Researcher: This site on RimM, a cyanobacterial ribosome maturation factor, is mostly greasy side chains and prolines spread over strands, loops and a helix, with a few acidic groups. How does a nanobody cover that mixed surface?

The target is: MTIRPSKTPRSKVASGTAPLVPPDGWMEIGSIVGAQGIKGEVKVYPNSDFPERFERAGERWLWGATDVEPRSIQLQKGYEIPGKGLFVVQLAGIETRSQAENLRGQMLLLPATDRPRLSPGEYHSQDLIGLPVFHGVTGVEVGTVADIFTAGHEILVVSVPNGDGKIAEAMIPFVKEIVPVVDLANRRIEILPPPGLLELYVTAKPLSGFKDLQDLQD

The starting nanobody is: QVQLVESGGGLVQTGGSLRLSCAASGRTFSIFNMGWFRQAPGKEREFVSSISLFGGGTFYANSVKGRFTISRDNAKNTVYLQMNSLKAEDTAVYYCAAGAITRDGILRDSDVLYWGQGTQVTVSS

Folding the sequences together gives this model.
Amino acid sequence: MTIRPSKTPRSKVASGTAPLVPPDGWMEIGSIVGAQGIKGEVKVYPNSDFPERFERAGERWLWGATDVEPRSIQLQKGYEIPGKGLFVVQLAGIETRSQAENLRGQMLLLPATDRPRLSPGEYHSQDLIGLPVFHGVTGVEVGTVADIFTAGHEILVVSVPNGDGKIAEAMIPFVKEIVPVVDLANRRIEILPPPGLLELYVTAKPLSGFKDLQDLQD
Amino acid sequence: QVQLVESGGGLVQTGGSLRLSCAASGRTFSIFNMGWFRQAPGKEREFVSSISLFGGGTFYANSVKGRFTISRDNAKNTVYLQMNSLKAEDTAVYYCAAGAITRDGILRDSDVLYWGQGTQVTVSS
């Protein structure tokens, strides 16, 4: 069970000129740097940590300096050039080297809301943040996922209201034994915290109280 | 439910080395930050070192950096402190600790849920 960071494209354009920027609602996933071969394939300098964005067939958008809106195009296939940090993609309708060269300098875009496909048990952090968290035995709402960080493994930060307007942060290891249910369709996370764990975060370090609770629950 | 038992303390000369072990009982070892504290006579207990879940981060008091190394073996439910280049100032009772996860990975006294009984380390000149 893992969480993919919900990263904006890592590379910022650092040319120092007034470079092409994607319009609102879109994100750059790469820039076209020239043709590959004579059959219309294009080389793409990636601005995304997700190689499937350059390999999986489907819709992409082109964006050039003279465009008033992004132009839809179908990515048919693609592959990484070993050791070069570039991808080669085949775009529908781009069948000659001249056509491919005419795309030089254009951005390849996806909608800013696009999410890479996930393996089973893999989640985007942005899909988890804001979800309500319930105790898996009692069904009581514990709190809301406020943040995620790594400390040897992914940790959910669950905001827990204290009832007087203050918020406590409970640190829940994101492992199957403690977080057995992540149900995005129903917007629900269930946890099975070891006895005493929540009480440590919600109440002020009550060593005697925590010890007593821990003893009872084991 | 977690019992912590330290071992490996003893008498050592300045410049020597010792390896402390802390065996944890119970099933919840993997969910705790683990650490070592020490207390010299007449002084408050002070942080020495901590190690995060699954060994992802290690942290040290400035007085021991470069000389001490913390590690954990989750399969054996054991945390270790390798102490090299020991100084008289390192003389103390060393306590194993298990406690809450923190964002910075440092295990503070207020974050500790379980303490060991301690093991004496004495560094003689």

Modeller: At the outset, its CDR1 lies against a proline-rich target loop, CDR2 meets neighbouring loops, and CDR3 spans the strands and helix. Everything here, structures and outcomes alike, is computed rather than measured. Numbering is sequential along each chain, not by an antibody scheme. Every swap is in the binder, and each variant is compared with the reference, the best design so far.

Researcher: In CDR1, R27 has no steady contact, while L113 in CDR3 rests on target L200. Does R27->Q + L113->F improve predicted affinity?

Modeller: Yes, it improves, and this becomes the reference. F113 keeps target L200, and Q27 grazes target P195 and G196. The binder shifts: its I31 trades target I178 for G196, L197 and L200, its F54 leaves target H153, and its R103 loses a salt bridge to target E169. Better hydrophobic burial may explain the gain, but neither swap can be credited alone.

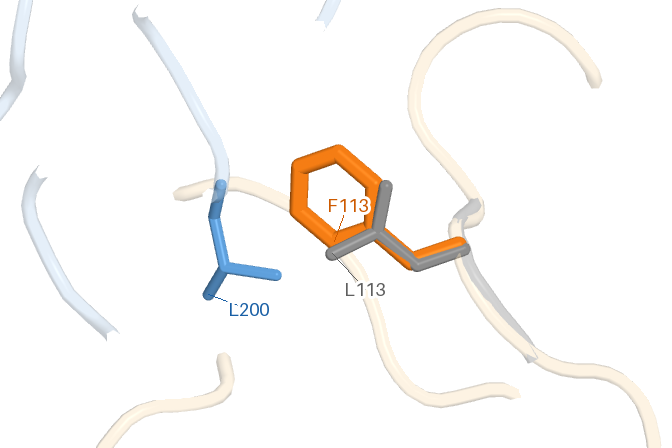
L113->F beside target L200, with the old side chain gray, the new one orange and target residues blue. Each close-up shows one of several predicted models, with close polar atoms joined by dashes; some don't hold up in repeat predictions, and the text doesn't count them.

Researcher: In CDR3, I101 packs against target F149, I155, M171 and P173, with a backbone hydrogen bond to Y201. T102 brushes target F149 and A151. After I101->R + T102->I, does predicted binding go down?

Modeller: Yes, sharply, and no reliable pose emerges. Burying a charged arginine among those nonpolar groups is probably costly, though T102->I may contribute.

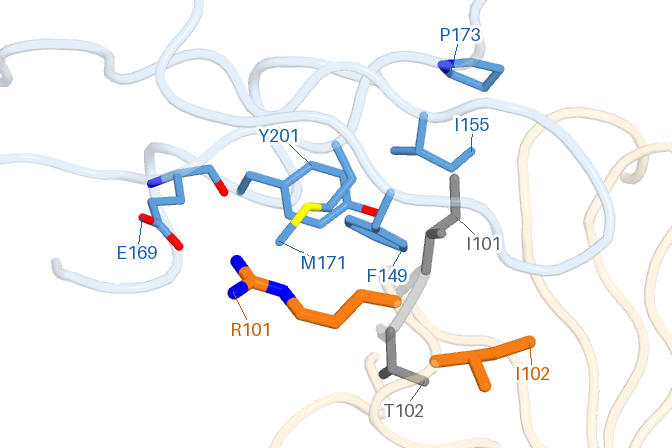
I101->R + T102->I on the earlier pose, with target F149, I155, M171 and P173.

Researcher: In CDR2, F54 lies on target P173 and V175, and G56 just reaches target G152. Is F54->Y + G56->F predicted weaker or stronger?

Modeller: Neither, so the reference stays. Y54 packs against target V175 and I178, and F56 against target H153. There seems to be room for these rings, without a net benefit.

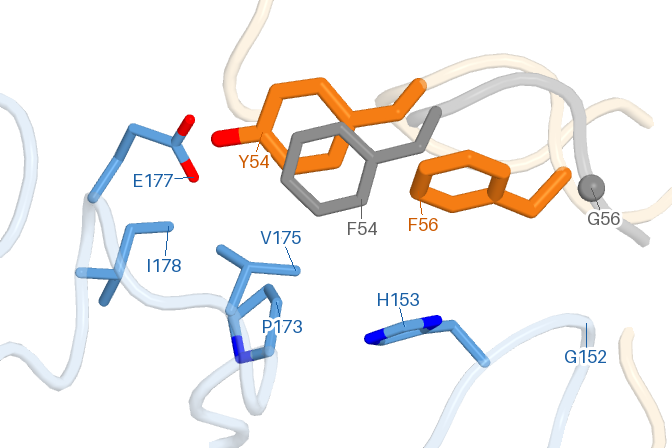
F54->Y + G56->F near target H153, V175 and I178.

Researcher: R103 in CDR3 forms a salt bridge with target D147 and leans on F149, while F113 covers target L200. True or false: R103->Y + F113->I costs predicted binding.

Modeller: True, a great deal, and the binder cannot be placed with confidence. Tyrosine lacks the charge to pair with aspartate, a plausible cause, but the second swap prevents a firm assignment.

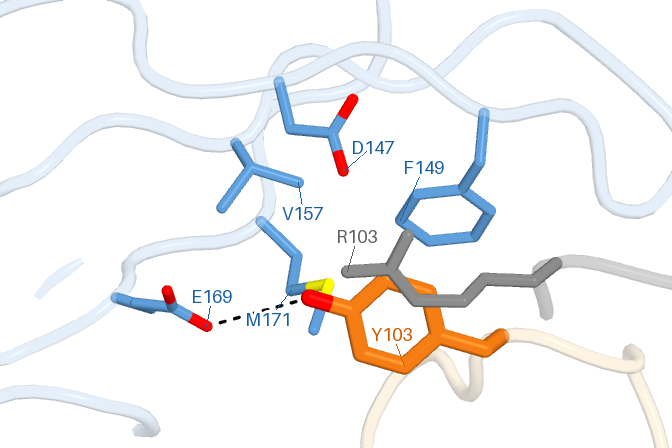
R103->Y near target D147, F149 and E169.

Researcher: L53 in CDR2 touches target P173, and I101 sits in its nonpolar cluster. Does L53->F + I101->N raise the computed affinity?

Modeller: No, it drops steeply. In a shifted pose, F53 reaches target P173 and L197, but N101 keeps only target M171 and loses the backbone bond. A polar amide likely suits that oily patch poorly, and the larger ring could also displace the binder.

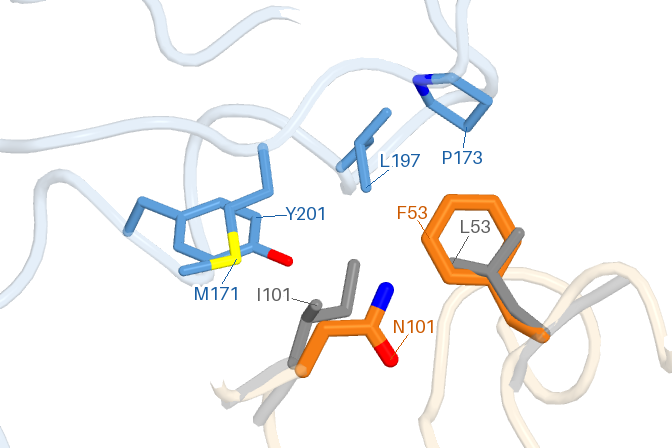
L53->F + I101->N with target M171, P173, L197 and Y201.

Researcher: I31 in CDR1 contacts target P194, G196, L197 and L200, and A100 in CDR3 rests on target Y201. Does modelled binding fall after I31->H + A100->G?

Modeller: Yes, a long way. The pose moves, H31 meets only target I178 and P194, and G100 hardly reaches target Y201. Binder F54 also trades target P173 for H153. Both swaps give up packing against the helix, which may account for the loss.

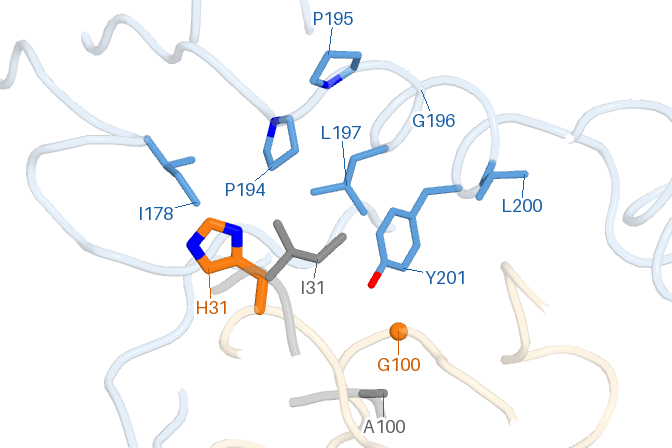
I31->H + A100->G with target I178, P194, L197, L200 and Y201.

Researcher: Weaker or stronger in the prediction: L53->I alone, where the leucine touches target P173?

Modeller: Stronger, and it is the new reference. I53 still touches target P173, but the binder settles differently and its F54 regains target H153. Branching closer to the backbone may position the loop better, though the contacts alone do not establish that.

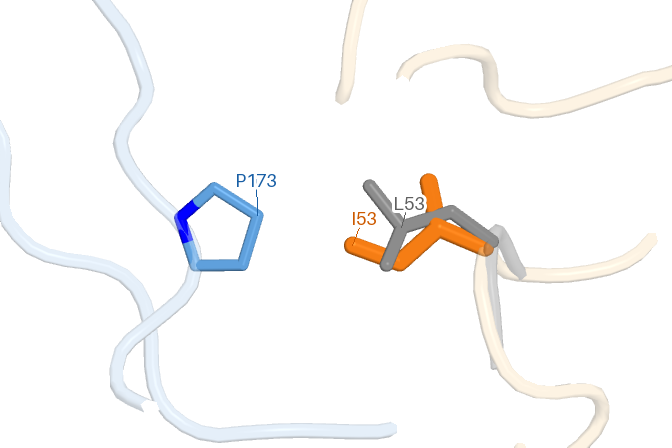
L53->I beside target P173.

Researcher: A100 rests on target Y201, and F113 now touches both target L200 and Y201. True or false: A100->S + F113->P loses predicted binding.

Modeller: False; it gains, and both swaps carry forward. S100 stays on target Y201, while P113 only skims target L200. The contacts do not explain the improvement. Proline restricts the backbone, so it might hold CDR3 in a useful shape.

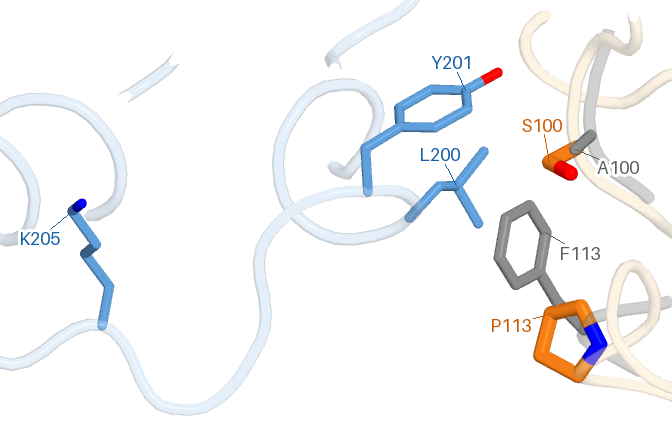
A100->S + F113->P near target L200 and Y201.

Researcher: F54 now spans target H153, P173 and V175. Does F54->G improve the predicted affinity?

Modeller: No, it falls heavily, with no dependable pose. Glycine removes the whole ring and loosens the backbone. Since tyrosine was tolerated in an earlier pair, the likely need is a broad side chain covering this patch.

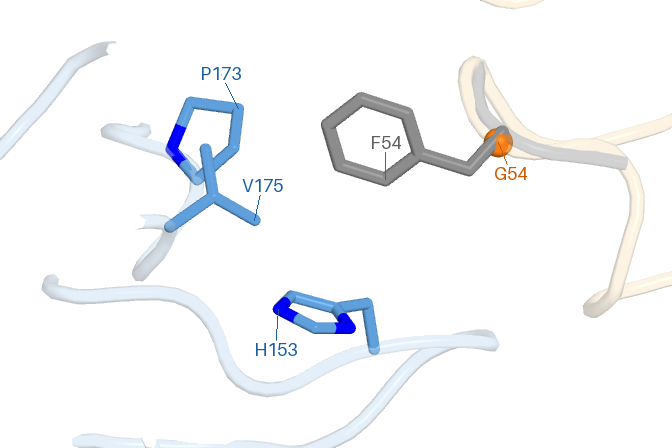
F54->G on the earlier pose, with target H153, P173 and V175.

Researcher: Q27 has no lasting contact in this reference, and P113 skims target L200. After Q27->F + P113->L, does computed binding go down?

Modeller: Yes, it does. F27 finds no steady partner, although L113 packs against target L200 and F210. An exposed ring or the loss of proline's rigidity could outweigh that added contact.

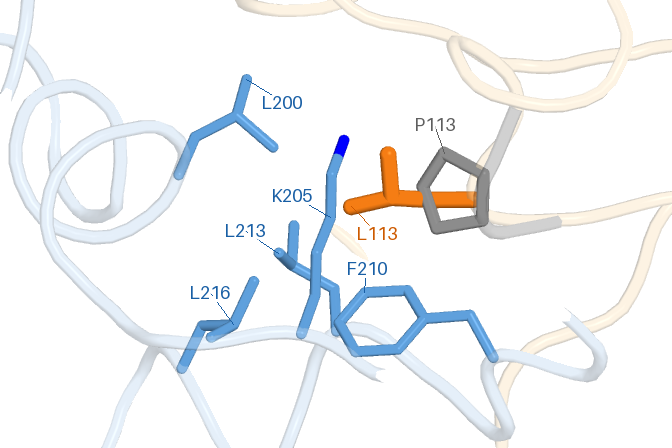
P113->L near target L200 and F210.

Researcher: S100 lies on target Y201, and I101 on target F149, I155, M171 and P173. Is S100->A + I101->V predicted weaker or stronger?

Modeller: Weaker. A100 still meets target Y201, and V101 keeps the backbone bond and its other partners but misses target P173. Valine, one carbon shorter, may underfill the space, although losing the serine hydroxyl could matter too.

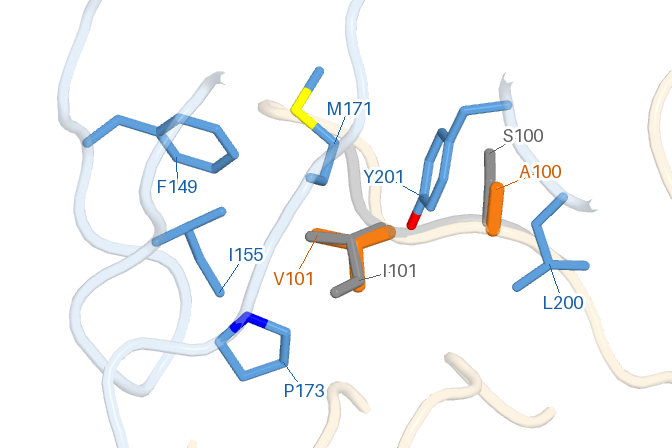
S100->A + I101->V with target F149, I155, M171, P173 and Y201.

Researcher: I101 fills that same cluster, and R103 pairs with target D147 while leaning on F149. True or false: I101->L + R103->K costs modelled binding.

Modeller: True, and severely; no convincing pose remains. Hydrophobicity and charge are conserved, so shape probably matters. Leucine branches differently, and lysine lacks arginine's flat, hydrogen-bonding guanidinium group. Either change could be responsible.

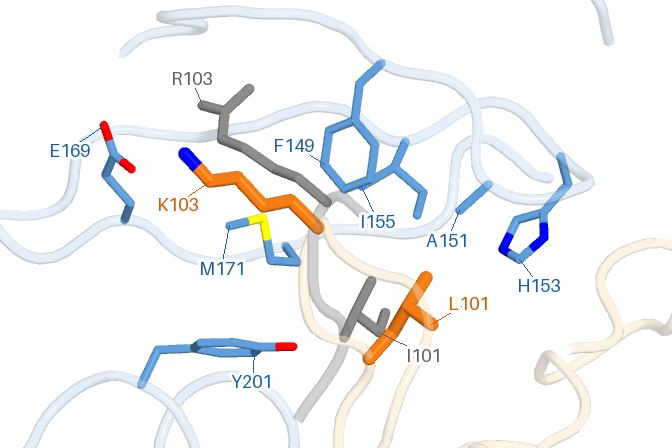
I101->L + R103->K near target F149, I155, E169 and M171.

Researcher: G56 and G57 in CDR2 both lightly touch target G152. Does G56->A + G57->S improve predicted affinity?

Modeller: No, it drops greatly, and the placement becomes uncertain. Glycine permits tight turns and close approaches. Position 56 accepted phenylalanine in an earlier variant, so I suspect position 57 or the loss of both glycines together.

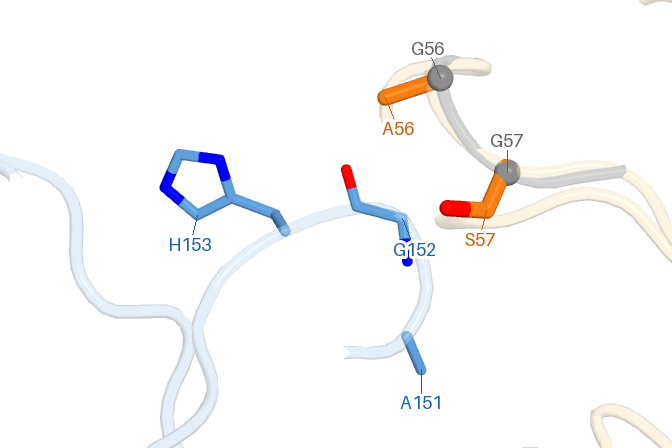
G56->A + G57->S on the earlier pose, with target A151, G152 and H153.

Researcher: P113 makes only glancing contact with target L200. After P113->F alone, does predicted binding go down?

Modeller: Yes. The pose shifts, and F113 packs against target L200 and A204, yet the variant fares worse. This isolates an advantage for proline over phenylalanine in this design, plausibly through loop shape rather than contact area.

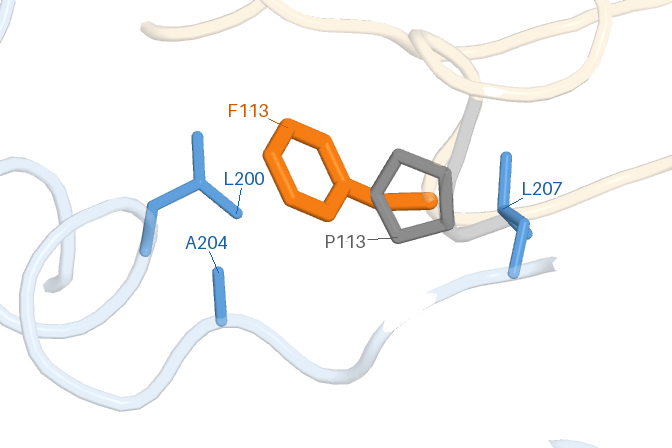
P113->F near target L200 and A204.

Researcher: F32 in CDR1 packs against target L200. Weaker or stronger, as modelled: F32->P?

Modeller: Much weaker, without a trustworthy pose. Proline removes both the aromatic ring and the backbone NH, so it may disrupt the loop as well as the contact.

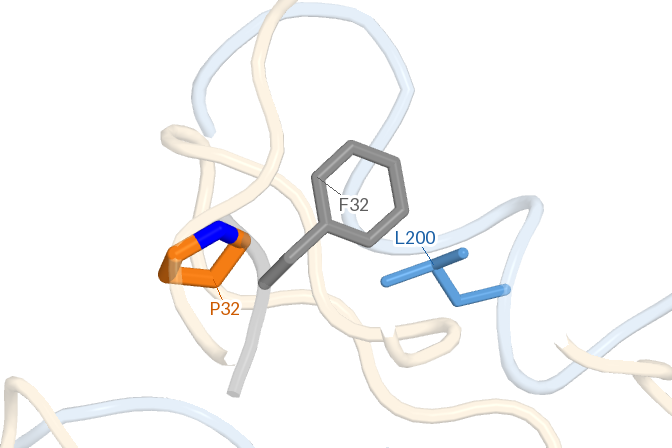
F32->P on the earlier pose, beside target L200.

Researcher: I31 bridges target P194, G196, L197 and L200. True or false: I31->A costs predicted binding.

Modeller: True, by a wide margin. The binder slides, leaving A31 on target P173 and L197 and pulling its F54 off P173. Binder T28, F32 and Y114 pick up target P194, G196 and L200 respectively, without making up the loss. Isoleucine's nonpolar bulk seems to fix how CDR1 sits, consistent with the histidine variant.

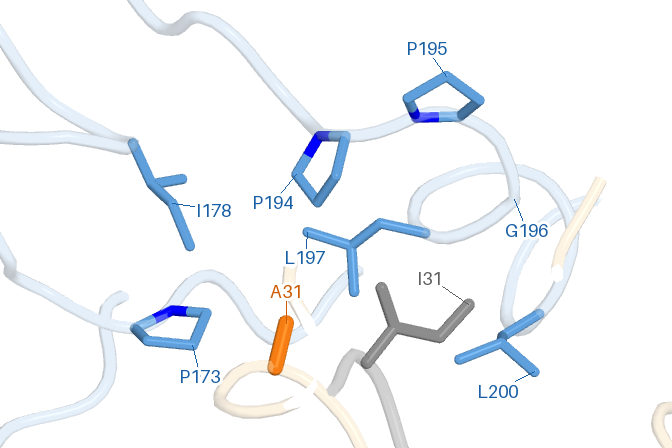
I31->A with target P173, P194, G196, L197 and L200.

Researcher: S100 touches target Y201, and I101 has its nonpolar cluster and backbone bond. Does S100->P + I101->P improve computed affinity?

Modeller: No, it falls markedly. In a shifted pose, P100 meets target L200 and Y201. P101 keeps the bond to target Y201 but packs only against P173, and binder I31 exchanges target G196 for P173. The hydrogen bond apparently cannot compensate for lost packing, and adjacent prolines may also distort the loop.

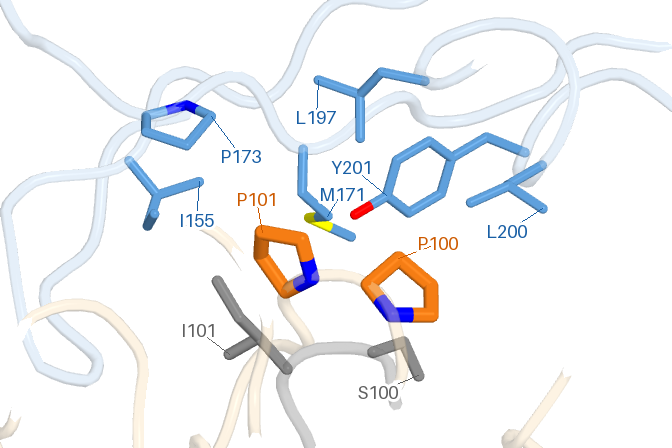
S100->P + I101->P with target I155, M171, P173, L200 and Y201.

Researcher: Which design comes out best overall?

Modeller: The one carrying R27->Q + L53->I + A100->S + L113->P relative to the start. It is predicted to bind far better than the starting nanobody, with moderate confidence in the interface.

Its sequence is: QVQLVESGGGLVQTGGSLRLSCAASGQTFSIFNMGWFRQAPGKEREFVSSISIFGGGTFYANSVKGRFTISRDNAKNTVYLQMNSLKAEDTAVYYCAAGSITRDGILRDSDVPYWGQGTQVTVSS

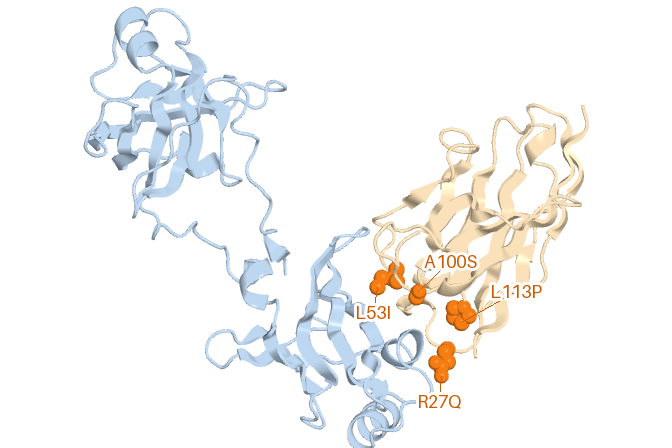
The final complex, with the target pale blue, the binder pale orange and side chains that differ from the start as orange spheres.

Researcher: So what does this target want from a binder?

Modeller: The predictions favor well-fitted nonpolar side chains. Binder I31 and F32 cover the helix around target L200, while I53 and an aromatic ring at 54 cover the region around target P173. Binder I101 fills the cluster of target F149, I155, M171 and P173, and R103 pairs with target D147. Variants replacing either of those last two all fared worse, though always with a second swap present. A small serine at binder position 100 fits against target Y201, and proline is preferred at 113 despite little contact.

The predictions argue against shrinking binder positions 31 or 54, putting proline at 32, placing charge or polarity at 101, or replacing both glycines at 56 and 57. Even conservative swaps deserve caution in CDR3, and extra contact alone does not assure stronger predicted binding.